Engineer: The target is PTS glucose/sucrose transporter subunit IIB from Streptomycetaceae: MASKAEKIVAGLGGLDNIEEVEGCITRLRTEVVDPSLVDEAALKAAGAHGVVKMGTAIQVVIGTDADPIAAEIEDLM

The starting binder is a nanobody: QLQLVESGGGLVQAGGSMRLSCAASRNTEDYVVGWHRQAPGKQRELVAKILGEFARYADSVKGRFTISRDNTKNTVYLQMNSLKVEDTAVYYCAASSHLRGEHYWGQGTQVTVSS

Structure prediction before any mutation:
Amino acid sequence: MASKAEKIVAGLGGLDNIEEVEGCITRLRTEVVDPSLVDEAALKAAGAHGVVKMGTAIQVVIGTDADPIAAEIEDLM
Amino acid sequence: QLQLVESGGGLVQAGGSMRLSCAASRNTEDYVVGWHRQAPGKQRELVAKILGEFARYADSVKGRFTISRDNTKNTVYLQMNSLKVEDTAVYYCAASSHLRGEHYWGQGTQVTVSS
């Protein structure tokens, strides 16, 4: 089964679509290359409580796992 | 506890190929699994890592090495092609998870590339 971090990367359009990721308490703050590749339904299926899109800035409300998930993604970048 | 056992190392001529295996005592789908190497007198360096289907490589091995996994065997592989003398090192398997706060290392397998 895919991990939570893997599912979130897929929902953000894949690893090559992620320019920046940072954990902020309960949110992942991300910068993406192409926001049209961001799949909000997939992010919610991965456990996101909400997704806020503001241009290329995408915030994923994920809960208290935000920091370790961001760290896992950064390790892959 | 998670146990990691590397195998497949040995002596190979430059230009040759070799596949390393990292067998885990249980499923590692939730872990970043990676290969690191340490040559004599050098610091241990990352070679490749994989989480699910997403893989990353050190610049020195891109295009020559491929990391992959077989979850039915709880095994991660490192396929090494076009080997160079500079690839000579002890290769270590590592598994880590920030969500679990867990970090494990194998004991290493020697790879020696002769000219």

Where do they meet?

Analyst: On a mostly helical surface. The target offers Met1, Glu6, Val9, Ala10, Leu15 and Asp16 near its N-terminus, and a stretch from Asp65 to Met77 that mixes acidic and hydrophobic side chains. Numbering is sequential along each chain, with no antibody scheme. All structures and binding effects here, however plausible, are computed rather than measured.

Engineer: How does the binder replacement p.Gly52Tyr look for binding?

Analyst: Poor; predicted binding deteriorates. Gly52 in CDR2 only grazes target Glu6, and the tyrosine candidate cannot be placed reliably. There may be too little room for a ring, or the loop may need glycine's flexibility.

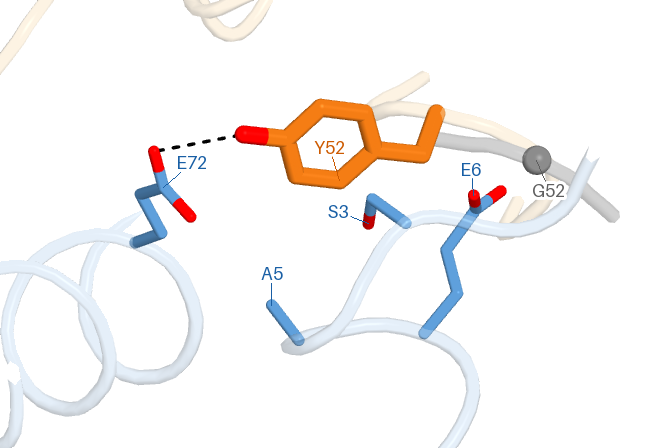
Binder p.Gly52Tyr, with the old residue gray, the new one orange, and target Ser3, Ala5, Glu6 and Glu72 blue. The close-ups each come from a single predicted structure, whose polar contacts are dashed; only those that persist from model to model count as bonds in the text.

Engineer: Explain what p.Arg56Tyr does to binding.

Analyst: It is predicted to impair binding. Arg56 in CDR2 rests against target Leu15 and forms a salt bridge with target Asp16. The candidate's pose is uncertain, but neutral tyrosine cannot supply that charge pair, a likely cause.

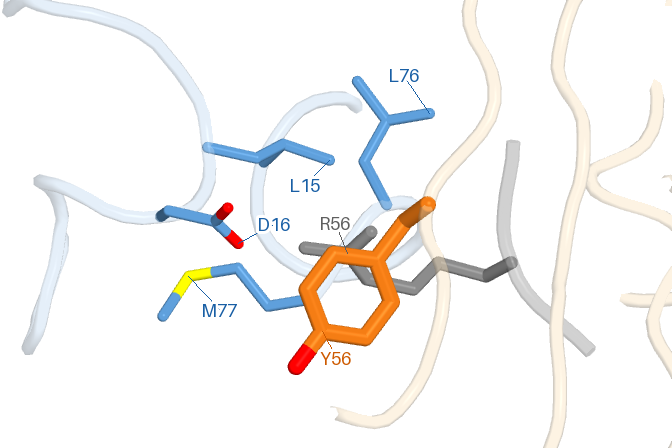
Binder p.Arg56Tyr with target Leu15, Asp16, Leu76 and Met77.

Engineer: For p.Val32Lys, which way does binding move, if at all?

Analyst: Downward, in the prediction. Val32 in CDR1 lies against target Glu72. Lysine might seem a natural partner for that acid, yet no dependable pose emerges. The position may call for compact nonpolar packing instead of a long, charged chain.

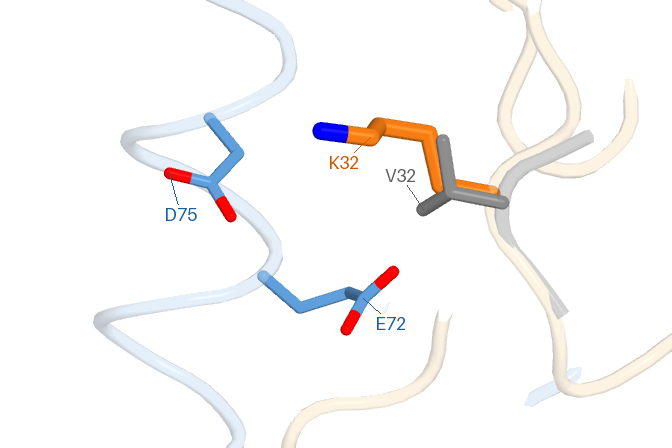
Binder p.Val32Lys with target Glu72 and Asp75.

Engineer: Relative to the incumbent, the best design so far, is p.Arg56His tighter or looser?

Analyst: Looser, as modelled, with no trustworthy pose. Histidine is shorter than arginine and mostly uncharged at neutral pH, so it probably cannot maintain the bridge to target Asp16.

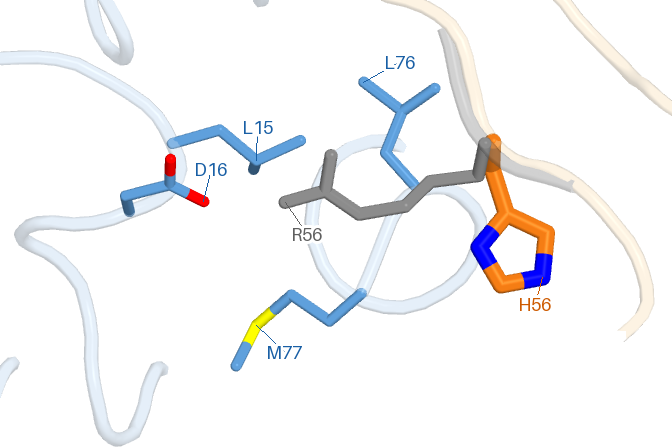
Binder p.Arg56His, laid onto the incumbent's pose, with target Leu15 and Asp16.

Engineer: Would you keep p.Arg56Ile or drop it?

Analyst: Drop it; predicted binding suffers. Isoleucine could in principle suit target Leu15, but it offers target Asp16 no opposite charge. Its own contacts remain unresolved.

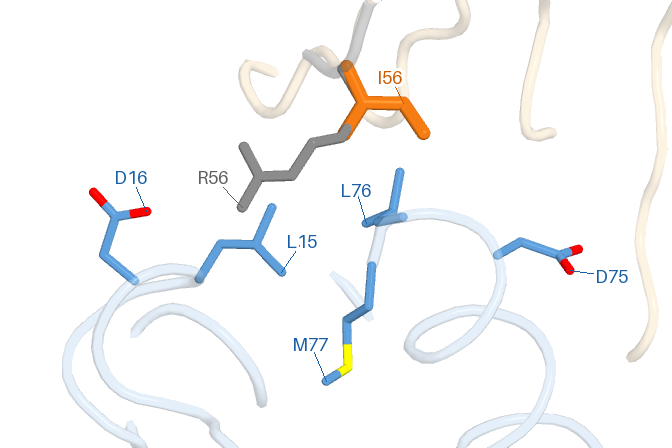
Binder p.Arg56Ile with target Leu15, Asp16 and Leu76.

Engineer: How does p.His98Arg look?

Analyst: Unremarkable, with predicted binding about the same. His98 in CDR3 sits against target Pro68, Ala71 and Glu72, with a backbone hydrogen bond to Glu72 and a hydrogen bond to target Asp75. Arginine retains the packing and forms a salt bridge with Asp75, but lacks the backbone bond. The trade seems even, and histidine stays.

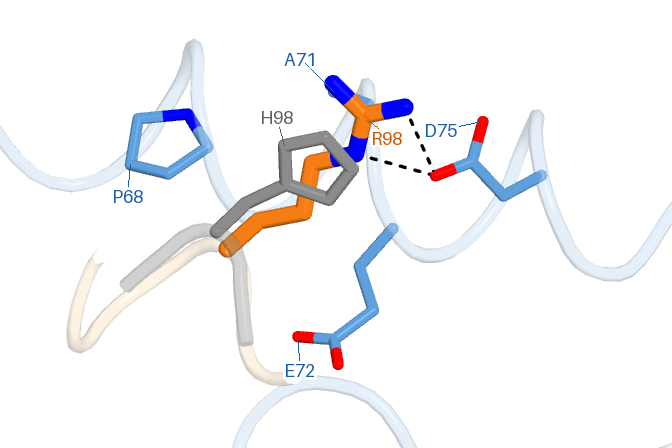
Binder p.His98Arg with target Pro68, Ala71, Glu72 and Asp75.

Engineer: Explain what p.Phe54Ile does.

Analyst: It leaves computed binding essentially unchanged. Phe54 in CDR2 covers target Glu6, Val9, Ala10 and Leu15. Isoleucine holds on to Glu6 and Val9 and exchanges the others for target Leu76, suggesting that this patch accepts different hydrophobic shapes. The incumbent stands.

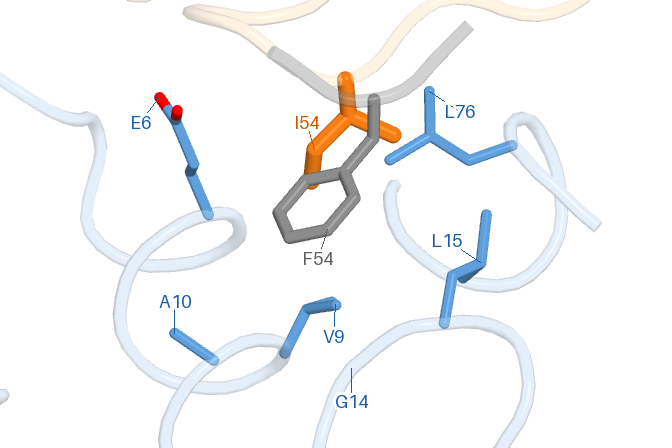
Binder p.Phe54Ile with target Glu6, Val9, Ala10, Leu15 and Leu76.

Engineer: For p.Arg56Leu + p.Ser96Thr, what is the direction of any change?

Analyst: Downward: modelled binding deteriorates. Leucine removes the charge facing target Asp16, while Ser96 in CDR3 has only a glancing contact with target Glu72 to lose. I suspect the arginine loss, but the pose is unsettled and the replacements come together.

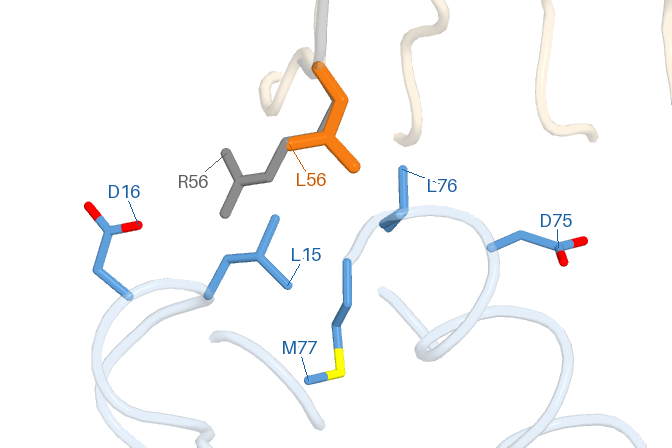
Binder p.Arg56Leu, laid onto the incumbent's pose, with target Leu15, Asp16 and Leu76.

Engineer: Is p.Glu29Asp tighter or looser than the incumbent?

Analyst: Tighter, by prediction. Glu29 in CDR1 leans on target Met1 and hydrogen-bonds to its backbone. Aspartate, one methylene shorter, keeps the bond without the packing. The contacts don't explain the gain, though a shorter chain may give up less freedom on binding. This candidate becomes the incumbent.

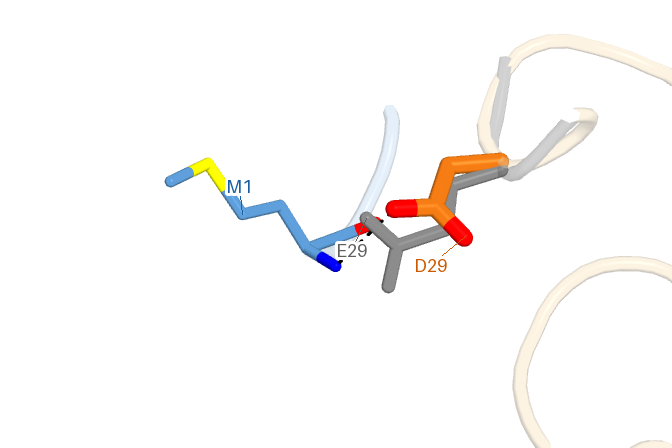
Binder p.Glu29Asp with target Met1.

Engineer: Would you keep or drop p.Lys49His + p.Phe54Met?

Analyst: Drop it; predicted binding suffers badly. Lys49 in CDR2 hydrogen-bonds to the backbone of target Asp75 and lies along that residue and Leu76. Binder Phe54 here covers target Glu6, Val9, Ala10, Gly14 and Leu15. The candidate has no credible placement. Histidine may lack lysine's reach, and methionine the ring's broad face, but neither can be blamed separately.

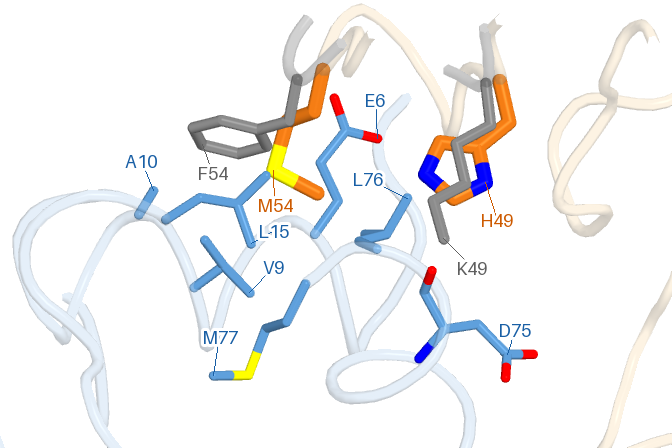
Binder p.Lys49His + p.Phe54Met with target Glu6, Val9, Leu15, Asp75 and Leu76.

Engineer: How does p.Glu53Ile + p.Phe54Tyr look?

Analyst: Promising: predicted binding improves. Binder Glu53 puts a negative charge near target Glu6, and isoleucine removes it while preserving the backbone hydrogen bond to that residue. Tyr54 covers the same target patch as phenylalanine, except Ala10. Elsewhere, binder Lys49 and His98 lose their packing against target Asp75. Relief of repulsion is a plausible reason for the gain, although neither replacement is isolated. Both carry forward.

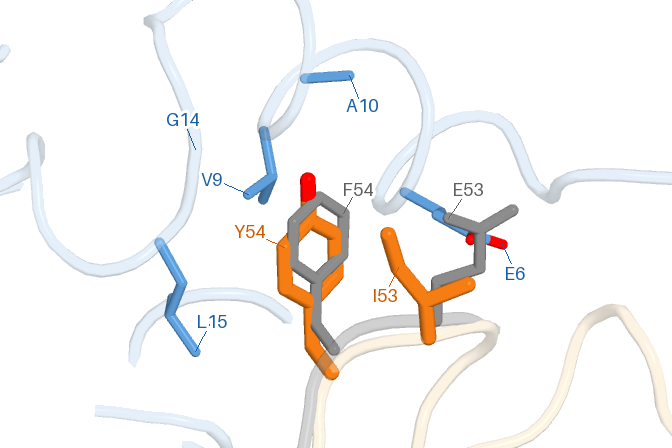
Binder p.Glu53Ile + p.Phe54Tyr with target Glu6, Val9, Ala10, Gly14 and Leu15.

Engineer: Explain what p.Val32Ile does.

Analyst: It greatly enhances computed binding. Where valine meets only target Glu72, isoleucine also reaches target Asp75 and Leu76. Binder His98 regains its packing against Asp75, while binder Arg56 loses a hydrogen bond to the Leu76 backbone. The extra carbon probably fills a gap against the helix, where even acidic residues offer nonpolar stems. Ile32 joins the incumbent.

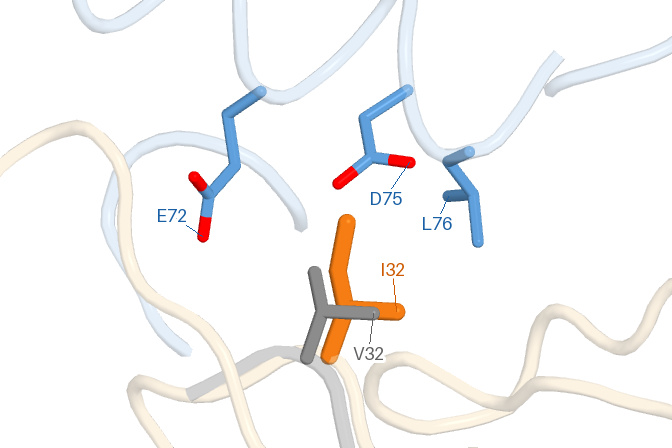
Binder p.Val32Ile with target Glu72, Asp75 and Leu76.

Engineer: Which way, if any, does p.Ser97His + p.His98Trp move binding?

Analyst: Sharply downward, in the prediction. Binder Ser97 merely brushes target Glu72, but His98 fits against target Pro68, Ala71, Glu72 and Asp75 and hydrogen-bonds to the acids. Enlarging both neighbors may crowd CDR3, though without a reliable pose that remains conjecture.

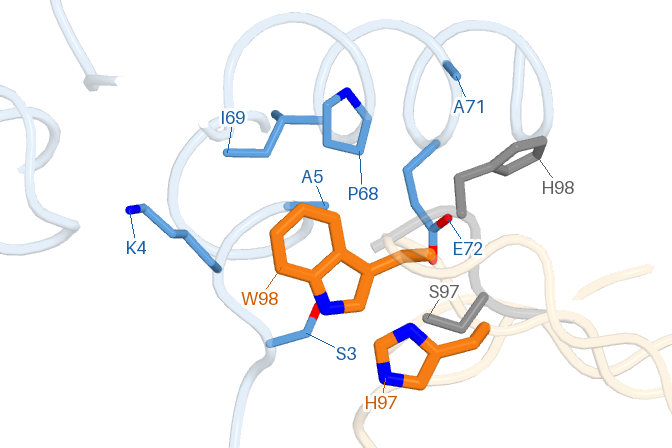
Binder p.Ser97His + p.His98Trp, laid onto the incumbent's pose, with target Pro68, Ala71 and Glu72.

Engineer: Is p.Ser97Asn tighter or looser than the incumbent?

Analyst: Neither; expected affinity roughly matches. Asparagine, like serine, hardly meets target Glu72, which may explain the tolerance. Binder His98 loses contact with target Pro68, and binder Leu99 with target Asp65, at no evident cost. Serine stays.

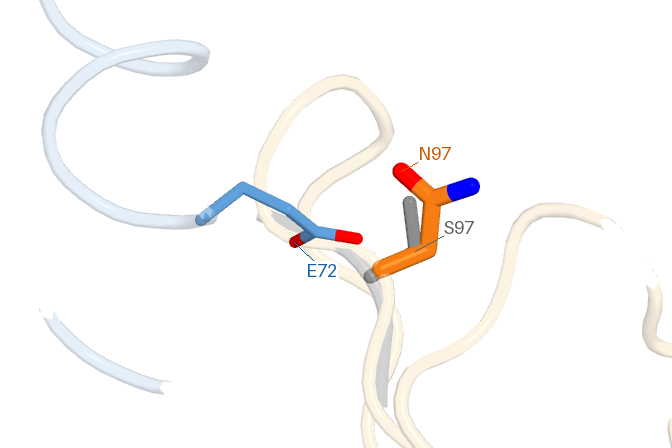
Binder p.Ser97Asn with target Glu72.

Engineer: Would you keep or drop p.Gly52Arg + p.Tyr54Lys?

Analyst: Drop it; modelled binding suffers severely, and no convincing pose remains. Positive charges near target Glu6 sound attractive, but arginine adds bulk at binder position 52, where tyrosine also fares poorly. Lysine removes the ring covering target Val9, Gly14 and Leu15. Either could be responsible.

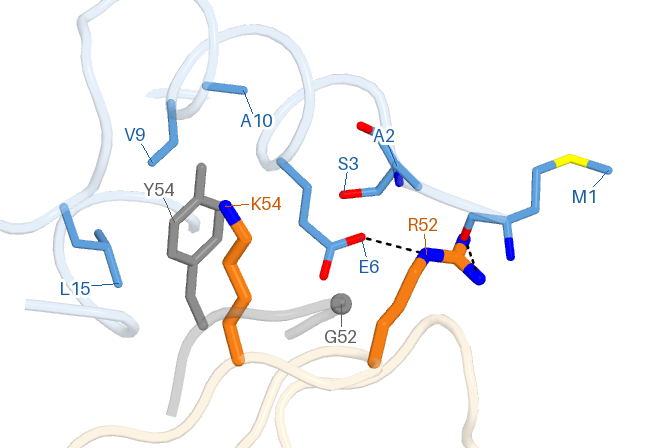
Binder p.Gly52Arg + p.Tyr54Lys with target Ser3, Glu6, Val9 and Leu15.

Engineer: How does p.Arg56Leu look by itself?

Analyst: Poor; predicted binding deteriorates. Leucine settles against target Leu76, giving up arginine's contact with target Leu15 and its bridge to Asp16. Binder Lys49 also loses its packing against Leu76. The new hydrophobic contact apparently cannot repay those losses.

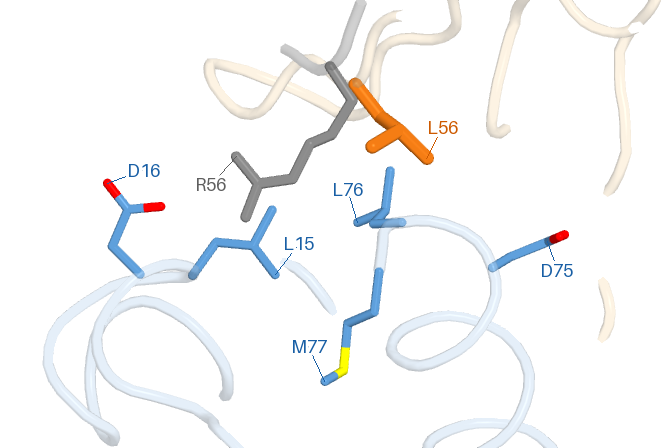
Binder p.Arg56Leu with target Leu15, Asp16 and Leu76.

Engineer: Explain what p.Arg56Phe + p.His98Leu does.

Analyst: It heavily impairs computed binding. The new side chains can supply neither the salt bridge to target Asp16 nor the hydrogen bond to target Asp75. The placement is uncertain, but depriving both acids of their partners is a reasonable explanation.

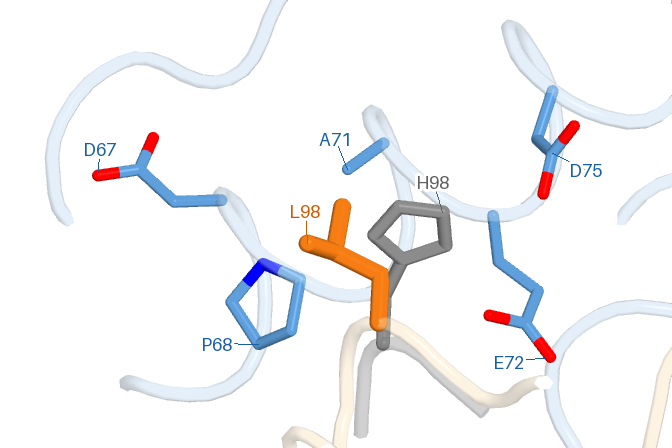
Binder p.His98Leu, laid onto the incumbent's pose, with target Pro68, Ala71, Glu72 and Asp75.

Engineer: For p.Arg56Phe alone, what is the direction of any change?

Analyst: Steeply downward, as predicted. The ring lies against target Leu76 and Met77 instead of Leu15 and Asp16. Binder Ser97 gains a hydrogen bond to target Glu72, and binder Leu99 a backbone one, yet these apparently cannot offset the lost salt bridge. This replacement is thus enough for a large decline even with His98 intact.

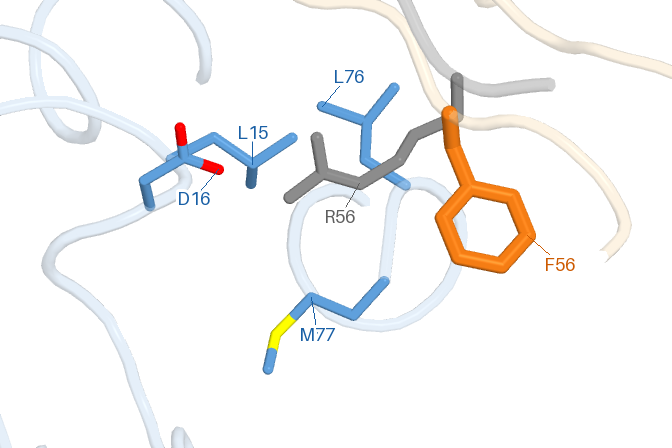
Binder p.Arg56Phe with target Leu15, Asp16, Leu76 and Met77.

Engineer: Which design ranks highest overall?

Analyst: The one carrying p.Glu29Asp + p.Val32Ile + p.Glu53Ile + p.Phe54Tyr. It is predicted to bind far better than the start, and its interface is modelled with confidence. Its sequence is: QLQLVESGGGLVQAGGSMRLSCAASRNTDDYIVGWHRQAPGKQRELVAKILGIYARYADSVKGRFTISRDNTKNTVYLQMNSLKVEDTAVYYCAASSHLRGEHYWGQGTQVTVSS

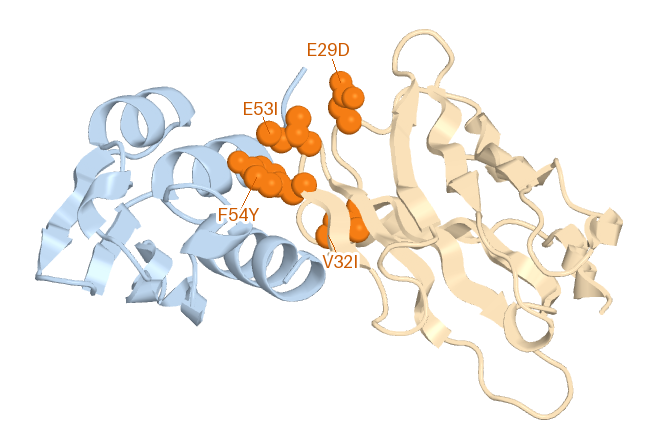
The final complex, with the target pale blue, the binder pale orange, and side chains that differ from the start as orange spheres.

Engineer: What does this target want from a binder?

Analyst: The predictions favor close hydrophobic packing with well-placed partners for its acids. In CDR1, that means isoleucine at 32 against target Glu72, Asp75 and Leu76, and a short aspartate at 29 bonding to the backbone of target Met1.

In CDR2, they favor arginine at 56 opposite target Asp16, since every alternative tried there ranks lower. Position 54 suits a largely hydrophobic side chain over target Val9, with tyrosine ranking best when paired with uncharged Ile53. Glycine remains the choice at 52. Binder Lys49 engages target Asp75 and Leu76, though its contribution is not isolated.

In CDR3, position 98 appears to need a residue that both packs on the helix and bonds to target Asp75, as histidine and arginine do. Binder Leu99 covers target Asp65, Pro68 and Ile69, and binder Leu51 in CDR2 meets target Glu6 and Leu76, but neither leucine is varied.

The predictions argue against bulk at binder position 52, enlarging 97 and 98 together, and trading the salt bridge at 56 for hydrophobic contact. They also discourage adding positive charge simply because the site is acidic: a charge seems to help only where the side chain also fits.